Side-chain changes in a nanobody designed against an ArnR1-like domain

The target was an ArnR1-like winged helix-turn-helix domain-containing protein from Nitrososphaerota.

Target sequence: MRTRDKYDIFSDILKAAGRRNVGSTIAEVTKEASLNPEQAKELIIDMLEIGLLEFNKEKTLKTTTKGWQFVRIYENLSEFIPISSKIDHMSVGAI

Starting nanobody, numbered sequentially along the chain: EVQLVESGGGLVQPGGSLRLSCTASGMIDFILEMGWYRQAPGNQRELAATINYNGRTDYADSVKGRFTISRDKNTVYLQMNSLKPEDTAVYYCHLLVFGPYVEVLDYWGQGTQVTVSS

Structure prediction before any mutation:
């Protein structure tokens, strides 16, 4: 049973990466977004490629302007319609 | 095992050109960045040029406008034009990869000598 939708996970990753001004290590983001190594590898690479995340000279992940726009839009969407955790029919994915 | 094979160094007169190449081989999941660092005798190793996964480049101020970095899959190239004696150094290929266990791994080439002398 899924507890989070893909875009819930994207939002969690973007918030974790943006928590620190200098950026967050891949390990920090993986832990803070509650990912296993296989999820982290696949999702972070995808998000780097589409520009939601960037990898900086400090060897950390940072959330881009596009990434923060995604977070804002995703949070606002939940005000109008149920999203992943709410539309999973009241399963354990409510968080 | 990841290996880096560098080529293209040599001796050239001031104002000349050289083209370095470096090919990464082995088990590589995702290349975050490839590039060239250089070290002159008595100096610390310093960035010359890098290119990351989305094609964004970074150059030392001392080489801007003269060096051009490019990448084709697992091979990175450094075109060095208008070479000066101060460009004399060992040039090291550098590779950053996203490892299989959420680590950033880096690899270095053995270096190739570039000498600019009249």
């Amino acid at each position: 049973m899924r507890t989070r939708d893909k875009y819930d996970i994207f939002s969690d990753i973007l918030k974790a990466a943006g928590r620190r001004n200098v950026g967050s290590t891949i390990a920090e983001v993986t832990k803070e977004a509650s990912l296993n190594p296989e999820q982290a590898k696949e999702l972070i690479i995808d998000m780097l490629e589409i520009g939601l995340l960037e990898f900086n000279k400090e060897k950390t992940l940072k959330t881009t302007t596009k990434g923060w726009q995604f977070v804002r839009i995703y949070e606002n969407l939940s005000e109008f319609i149920p999203i992943s955790s709410k539309i999973d029919h009241m399963s354990v994915g409510a968080i | 095992e990841v290996q880096l094979v560098e080529s293209g160094g040599g001796l050239v007169q001031p104002g000349g050109s050289l083209r370095l190449s470096c090919t990464a081989s082995g088990m590589i999941d995702f290349i975050l960045e490839m590039g060239w660092y250089r070290q002159a005798p008595g100096n610390q190793r310093e960035l010359a040029a890098t290119i990351n996964y989305n094609g964004r480049t970074d150059y030392a101020d001392s080489v801007k406008g003269r060096f051009t970095i490019s990448r084709d899959k697992n091979t990175v190239y450094l075109q060095m034009n208008s070479l000066k004696p101060e460009d004399t150094a060992v040039y090291y290929c550098h590779l950053l990869v996203f490892g299989p266990y959420v680590e950033v791994l880096d690899y270095w080439g053995q270096g190739t000598q570039v000498t600019v002398s009249s």

All structures and binding outcomes described here were computational predictions, and none was measured experimentally.

The first trial, D58E+F98I, was predicted to be neutral. In CDR2, glutamate kept the salt bridge that D58 had made with target K57. In CDR3, F98 had lain against the helical target residues I26, K41, I44 and I45, whereas isoleucine reached only I26. Binder V102 gained contacts with target A40 and K41, which may have compensated. The starting sequence remained the working design.

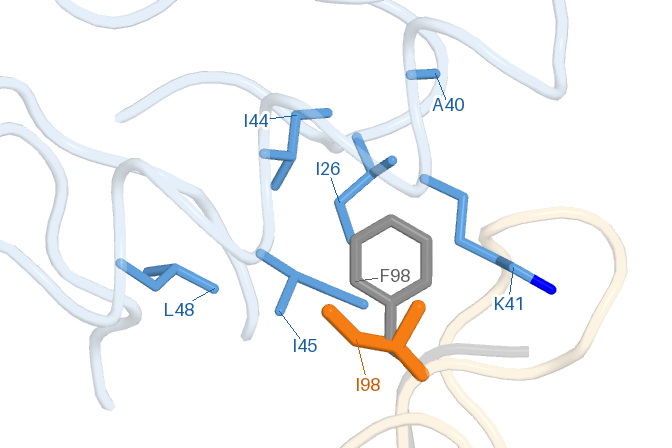
F98I near target I26, K41, I44 and I45, with the old side chain in gray, the new one in orange and target residues in blue. In every panel, a dashed line is a polar contact in that particular model; the text follows the consensus of the predictions, so the two can differ.

V104I, in CDR3, was predicted to weaken binding and was set aside. Valine had rested on target F55, and isoleucine reached I26 and K59 as well, but the salt bridge from binder R56 to target E54 disappeared. The extra bulk may have shifted the nanobody at the expense of that pair.

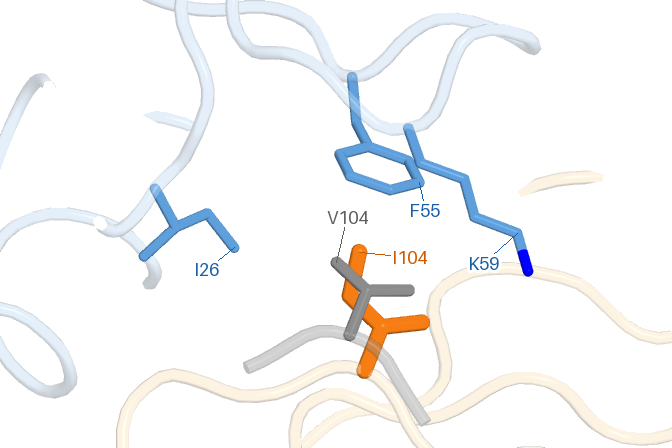
V104I with target I26, F55 and K59.

D29Y+D58M was predicted to be severely damaging and was rejected. Both aspartates had formed salt bridges, D29 in CDR1 with target K41 and D58 with target K57, and the variant could not be placed reliably on the target. Removing two charge partners of the lysines was a plausible cause, although their shares could not be separated.

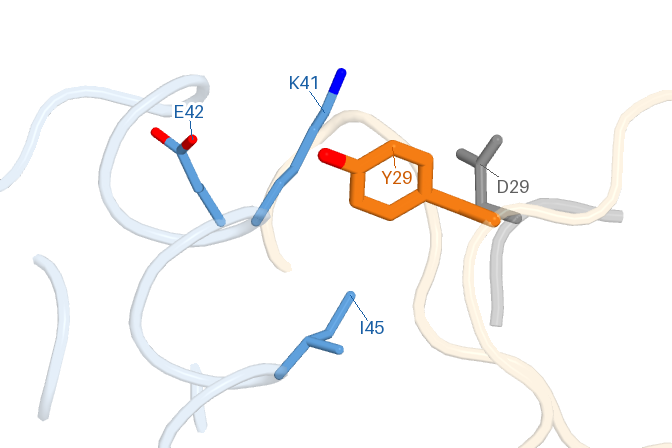
D29Y with target K41, E42 and I45.

F98D scored far below the working design, and no dependable model of the complex emerged. The phenylalanine had covered three target isoleucines and K41. A carboxylate there would probably have shed water only to face a largely nonpolar surface, so the change was dropped.

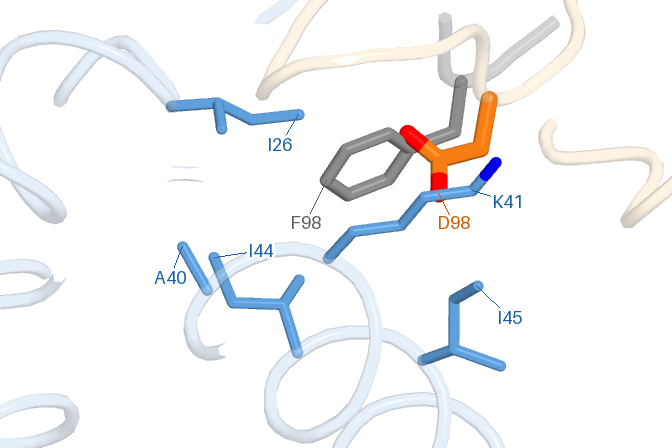
F98D with target I26, K41, I44 and I45.

F98P was predicted to be tolerated, without improving on the working design. Proline retained contact with target K41 and I45 but not I26 or I44, while binder V102 picked up target A27. Together with the isoleucine variant, this suggested that a smaller nonpolar residue could serve here when the neighboring loop made additional contacts.

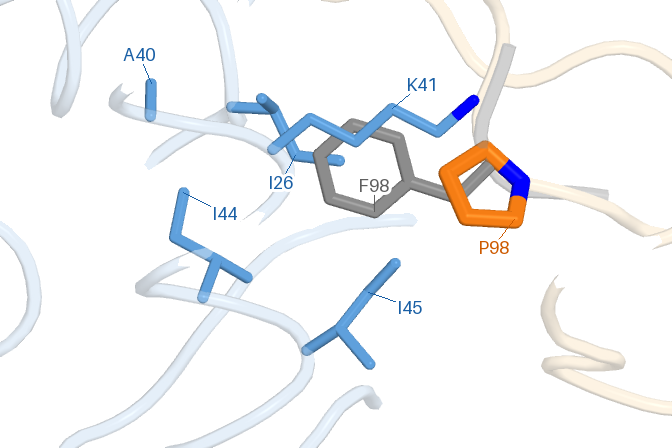
F98P with target I26, K41, I44 and I45.

L32M+P100Y was predicted to diminish binding and was not kept. In CDR1, methionine added target L48 to the F55 contact made by leucine. In CDR3, P100 had lacked a steady partner, and tyrosine only grazed target P37, E38 and K41. The bridge between binder R56 and target E54 was again lost, and may have mattered more than these additions.

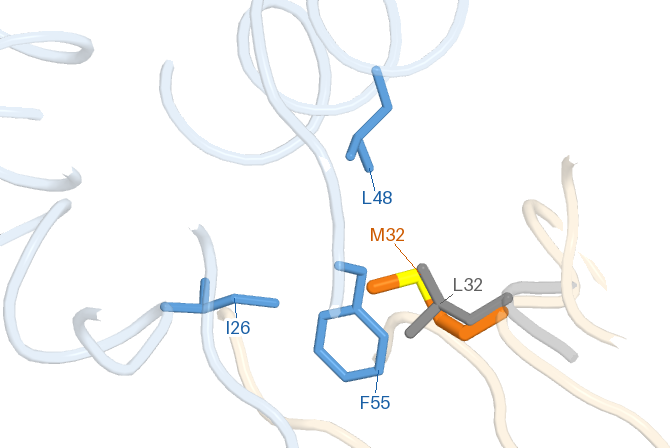
L32M with target I26, L48 and F55.

F30Y, in CDR1, was predicted to strengthen binding. Phenylalanine had lain against the target helix at I45 and E49; tyrosine preserved both contacts and added a hydrogen bond to E49. The ring bearing a hydroxyl appeared well matched to a nonpolar patch bordered by a carboxylate. This variant became the working design.

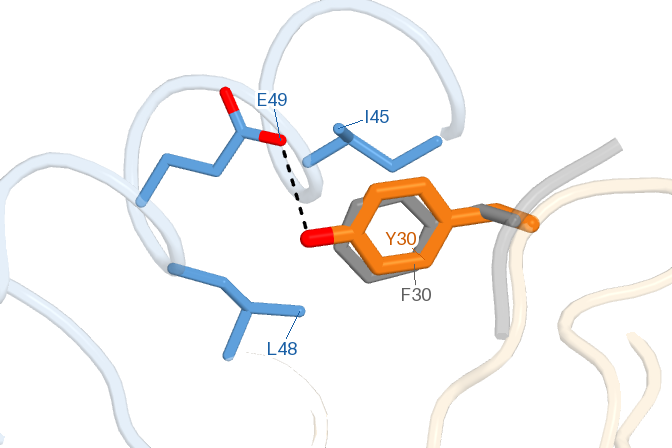
F30Y with target I45, L48 and E49.

P100N was predicted to be neutral and was not adopted. Proline now brushed target P37 and K41, and asparagine instead formed a hydrogen bond with K41. At the edge of the interface, such a bond may have been worth little more than the bonds to water it replaced.

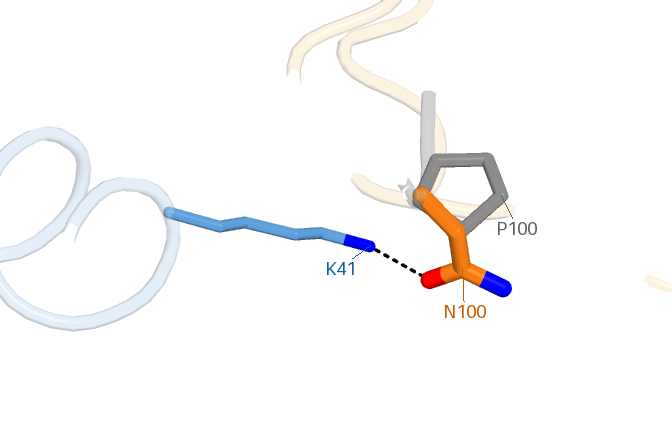
P100N with target K41.

E33A, in CDR1, scored about level with the working design, which was left unchanged. The glutamate had made only glancing contact with target K57, and alanine had no consistent partner. Binder Y30 also lost its packing against target E49, at no evident cost. The acidic side chain at position 33 therefore seemed dispensable.

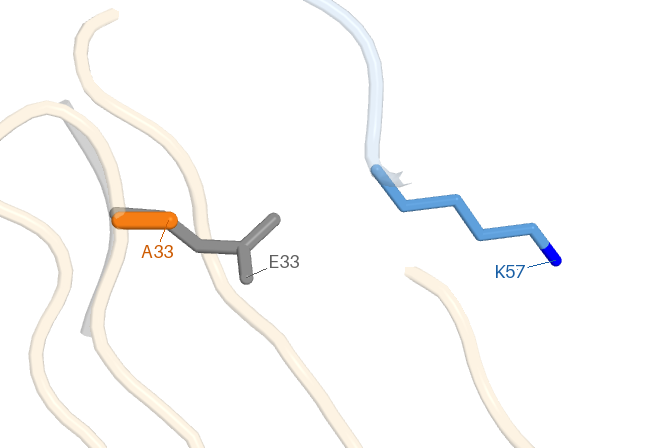
E33A with target K57.

L32I+V102Y was predicted to be strongly deleterious and was discarded. L32 had sat against target F55, and V102 against target I26 and P37, but the variant yielded no trustworthy binding geometry. Either branching nearer the backbone at 32 or a large ring in place of the compact valine could have spoiled the fit.

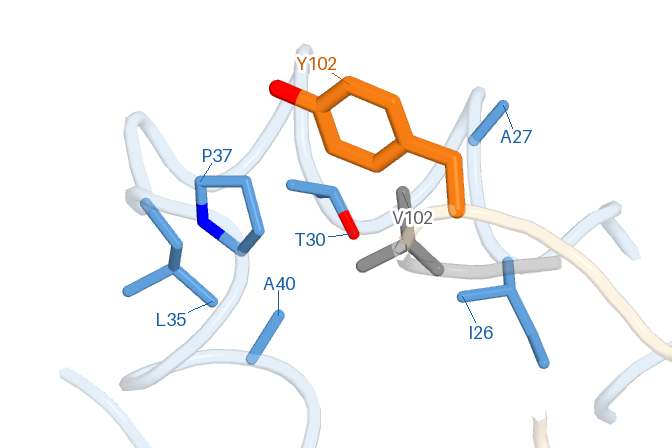
V102Y with target I26, A27, T30, P37 and A40.

G99Q, in CDR3, was predicted to weaken binding sharply and was also rejected. Both residues merely skimmed target K41, so the local contacts did not explain the result. Farther away, binder Y53 lost its packing with target F55, and binder R56 its bridge to target E54. Glycine may have permitted a loop conformation that seated the whole nanobody.

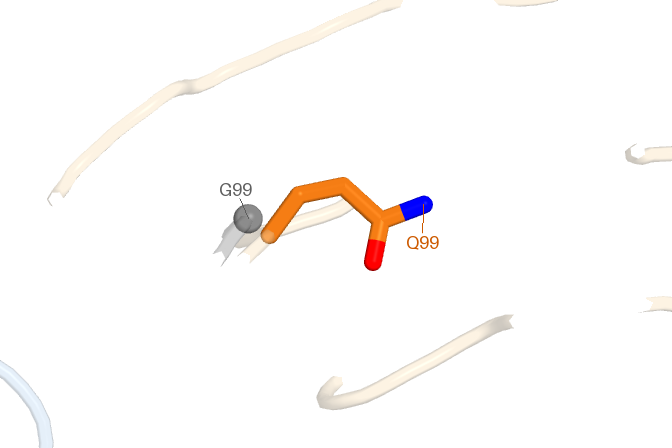
G99Q, with no target residue close enough to be drawn.

E33A+F98Y was predicted to be advantageous, and both changes entered the working design. Alanine again gave up the faint contact with target K57. Tyrosine kept the contacts of F98 with target I26, K41, I44 and I45, including a backbone hydrogen bond to K41. Around it, binder G99 gained its own backbone hydrogen bond to K41, Y101 met target P37, and V102 met target A27. Since E33A alone had been neutral, the tyrosine was the likelier cause, perhaps by settling CDR3 against the helices.

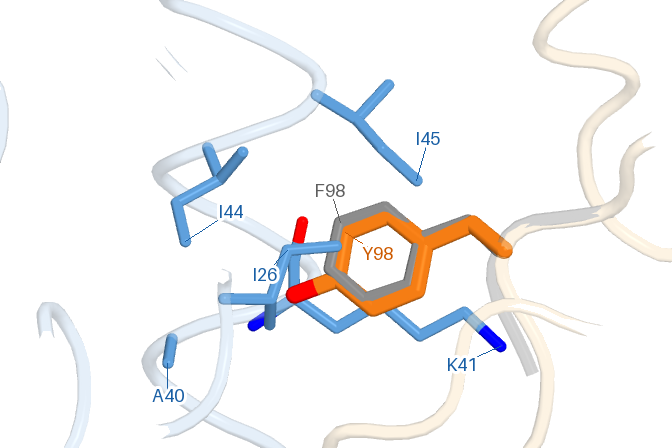
F98Y with target I26, K41, I44 and I45.

Y98F+D106N scored below the new working design and was not retained. Phenylalanine made the same direct contacts as tyrosine, but three other CDR3 contacts disappeared: Y101 with target P37, V102 with target A27, and V104 with target K59. Asparagine also reduced the salt bridge between binder D106 and K59 to a hydrogen bond. Looser loop packing and the lost charge could each have contributed.

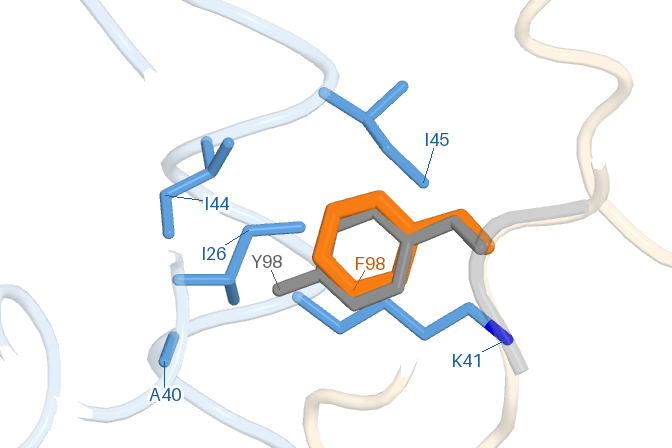
Y98F with target I26, K41, I44 and I45.

Y53S+L96D was predicted to boost binding, and the pair was carried forward. In CDR2, Y53 had contacted target L48 and F55 and hydrogen-bonded to the F55 backbone, whereas serine scarcely reached L48. In CDR3, L96 had by then only brushed target F55 and K59, whereas aspartate lay against F55 and formed a salt bridge with K59. Binder Y30 gained contact with target L48, A33 met target F55, and N54 bonded to the L48 backbone. These gains apparently outweighed the loss of the D58 bridge to target K57, the Y98 backbone bond to target K41 and the V104 contact with K59. The smaller serine may have allowed a closer approach while aspartate complemented the lysine, but neither was tested alone.

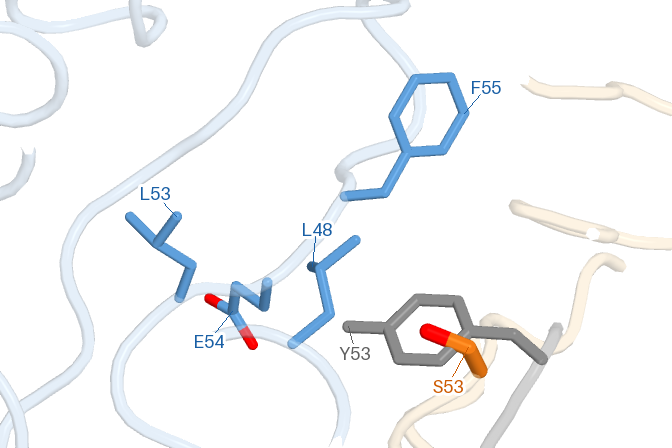
Y53S with target L48, L53, E54 and F55.

Y30R+Y101D was predicted to be deleterious, leaving the working design as it was. Arginine exchanged the hydrogen bond to target E49 for a salt bridge and still touched I45, but lost the ring's packing against L48 and E49. Aspartate at 101 stayed in contact with target P37, though a charged group was probably a poorer partner for proline than an aromatic ring. The new salt bridge evidently did not make up for the combined losses.

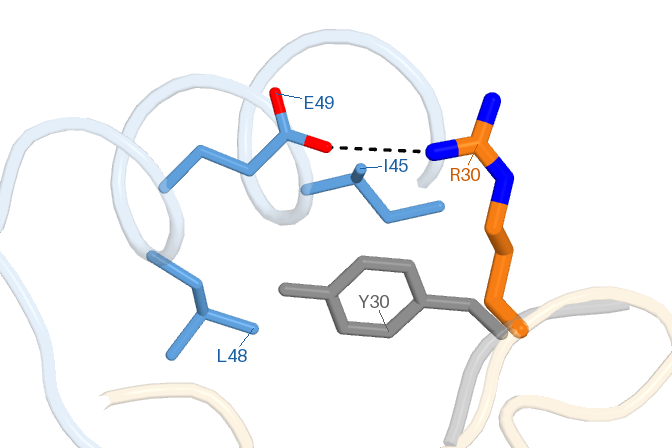
Y30R with target I45, L48 and E49.

A33E+Y98F was predicted to diminish binding and was set aside. Glutamate touched target F55 as alanine had, and phenylalanine covered the same four target residues as tyrosine. Once more, however, binder Y101 lost target P37 and V102 lost target A27. Their disappearance in both reversions to phenylalanine supported an indirect role for Y98 in positioning the loop.

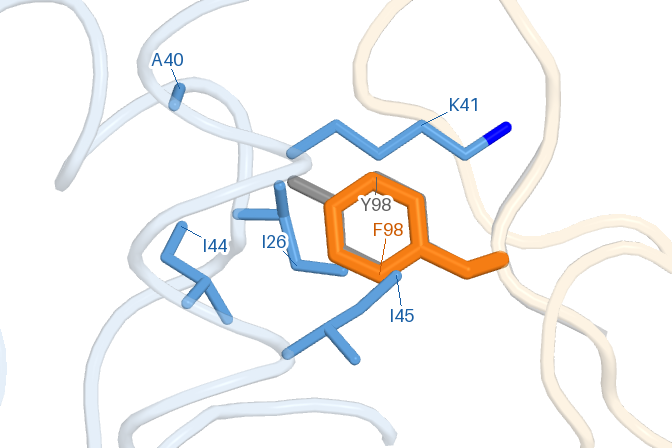
Y98F with target I26, K41, I44 and I45.

L32F+N54R scored below the working design and was not adopted. Phenylalanine extended the leucine's contact with target F55 to I26 and L48. Arginine stayed against target E54, but moved the hydrogen bond from the L48 backbone to that of target G51, which it also lay against. Binder N52 gained a hydrogen bond to E54. The added contacts did not account for the decline, although the larger side chains may have crowded the interface.

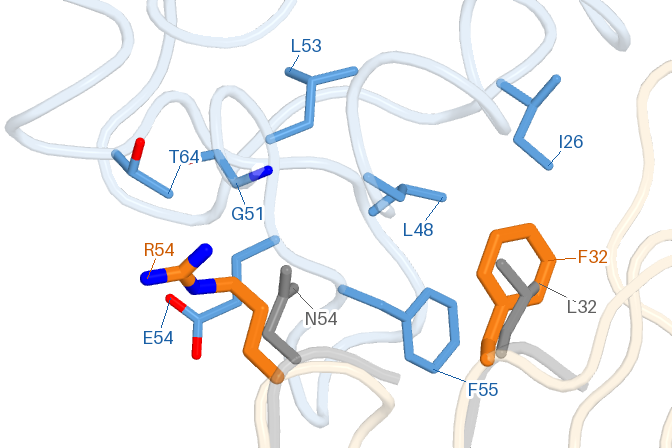
L32F+N54R with target I26, L48, G51, E54 and F55.

Y30R+Y98V was predicted to be highly damaging and was rejected. Arginine formed salt bridges with target D46 and E49 but left L48, while valine touched only target K41 and I45. Binder L32 gained target I26 and I45, yet G99 lost its bond to K41, Y101 left target P37, and N54 no longer lay against target E54. Smaller nonpolar residues had been tolerated at 98 earlier, so the size of the decline may have reflected removing both rings together.

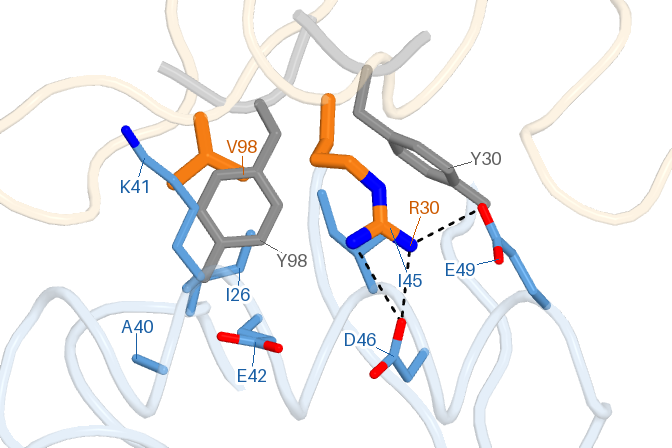
Y30R+Y98V with target I26, K41, I45, D46 and E49.

The best design overall carried F30Y+E33A+Y53S+L96D+F98Y. It scored far above the starting nanobody, and its interface was predicted with confidence.

Final sequence: EVQLVESGGGLVQPGGSLRLSCTASGMIDYILAMGWYRQAPGNQRELAATINSNGRTDYADSVKGRFTISRDKNTVYLQMNSLKPEDTAVYYCHLDVYGPYVEVLDYWGQGTQVTVSS

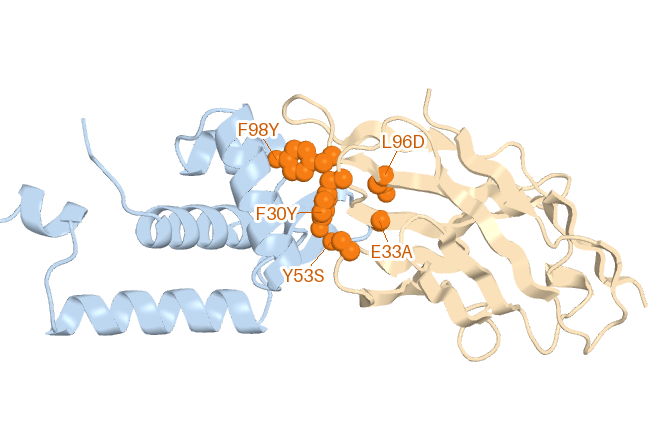
The final complex, with the target in pale blue, the binder in pale orange and side chains differing from the start as orange spheres.

Taken together, the predictions favored two binder tyrosines on the target's helical face: Y30 over I45 and L48, with a hydrogen bond to E49, and Y98 over I26, K41, I44 and I45. The best model continued this surface with glycine at 99, an aromatic ring at 101 against target P37, and a compact valine at 102 among target I26, A27, T30 and P37. Target F55 was met by the modestly sized L32, A33 and V104, while a small residue at 53 accompanied hydrogen bonds from binder N52 and N54 to the target backbone. Complementary charges completed the interface, pairing binder D29 with target K41, D96 with K59, and R56 with E54.

The predictions disfavored a negative charge at 98, glutamine in place of G99 and isoleucine at 104. They also disfavored combinations that replaced L32, put arginine at 30, or removed acidic partners of the target's lysines, although individual contributions there remained unresolved. Additional contacts alone were an unreliable guide, and the favored designs matched each patch chemically while keeping the surrounding loops close to the target.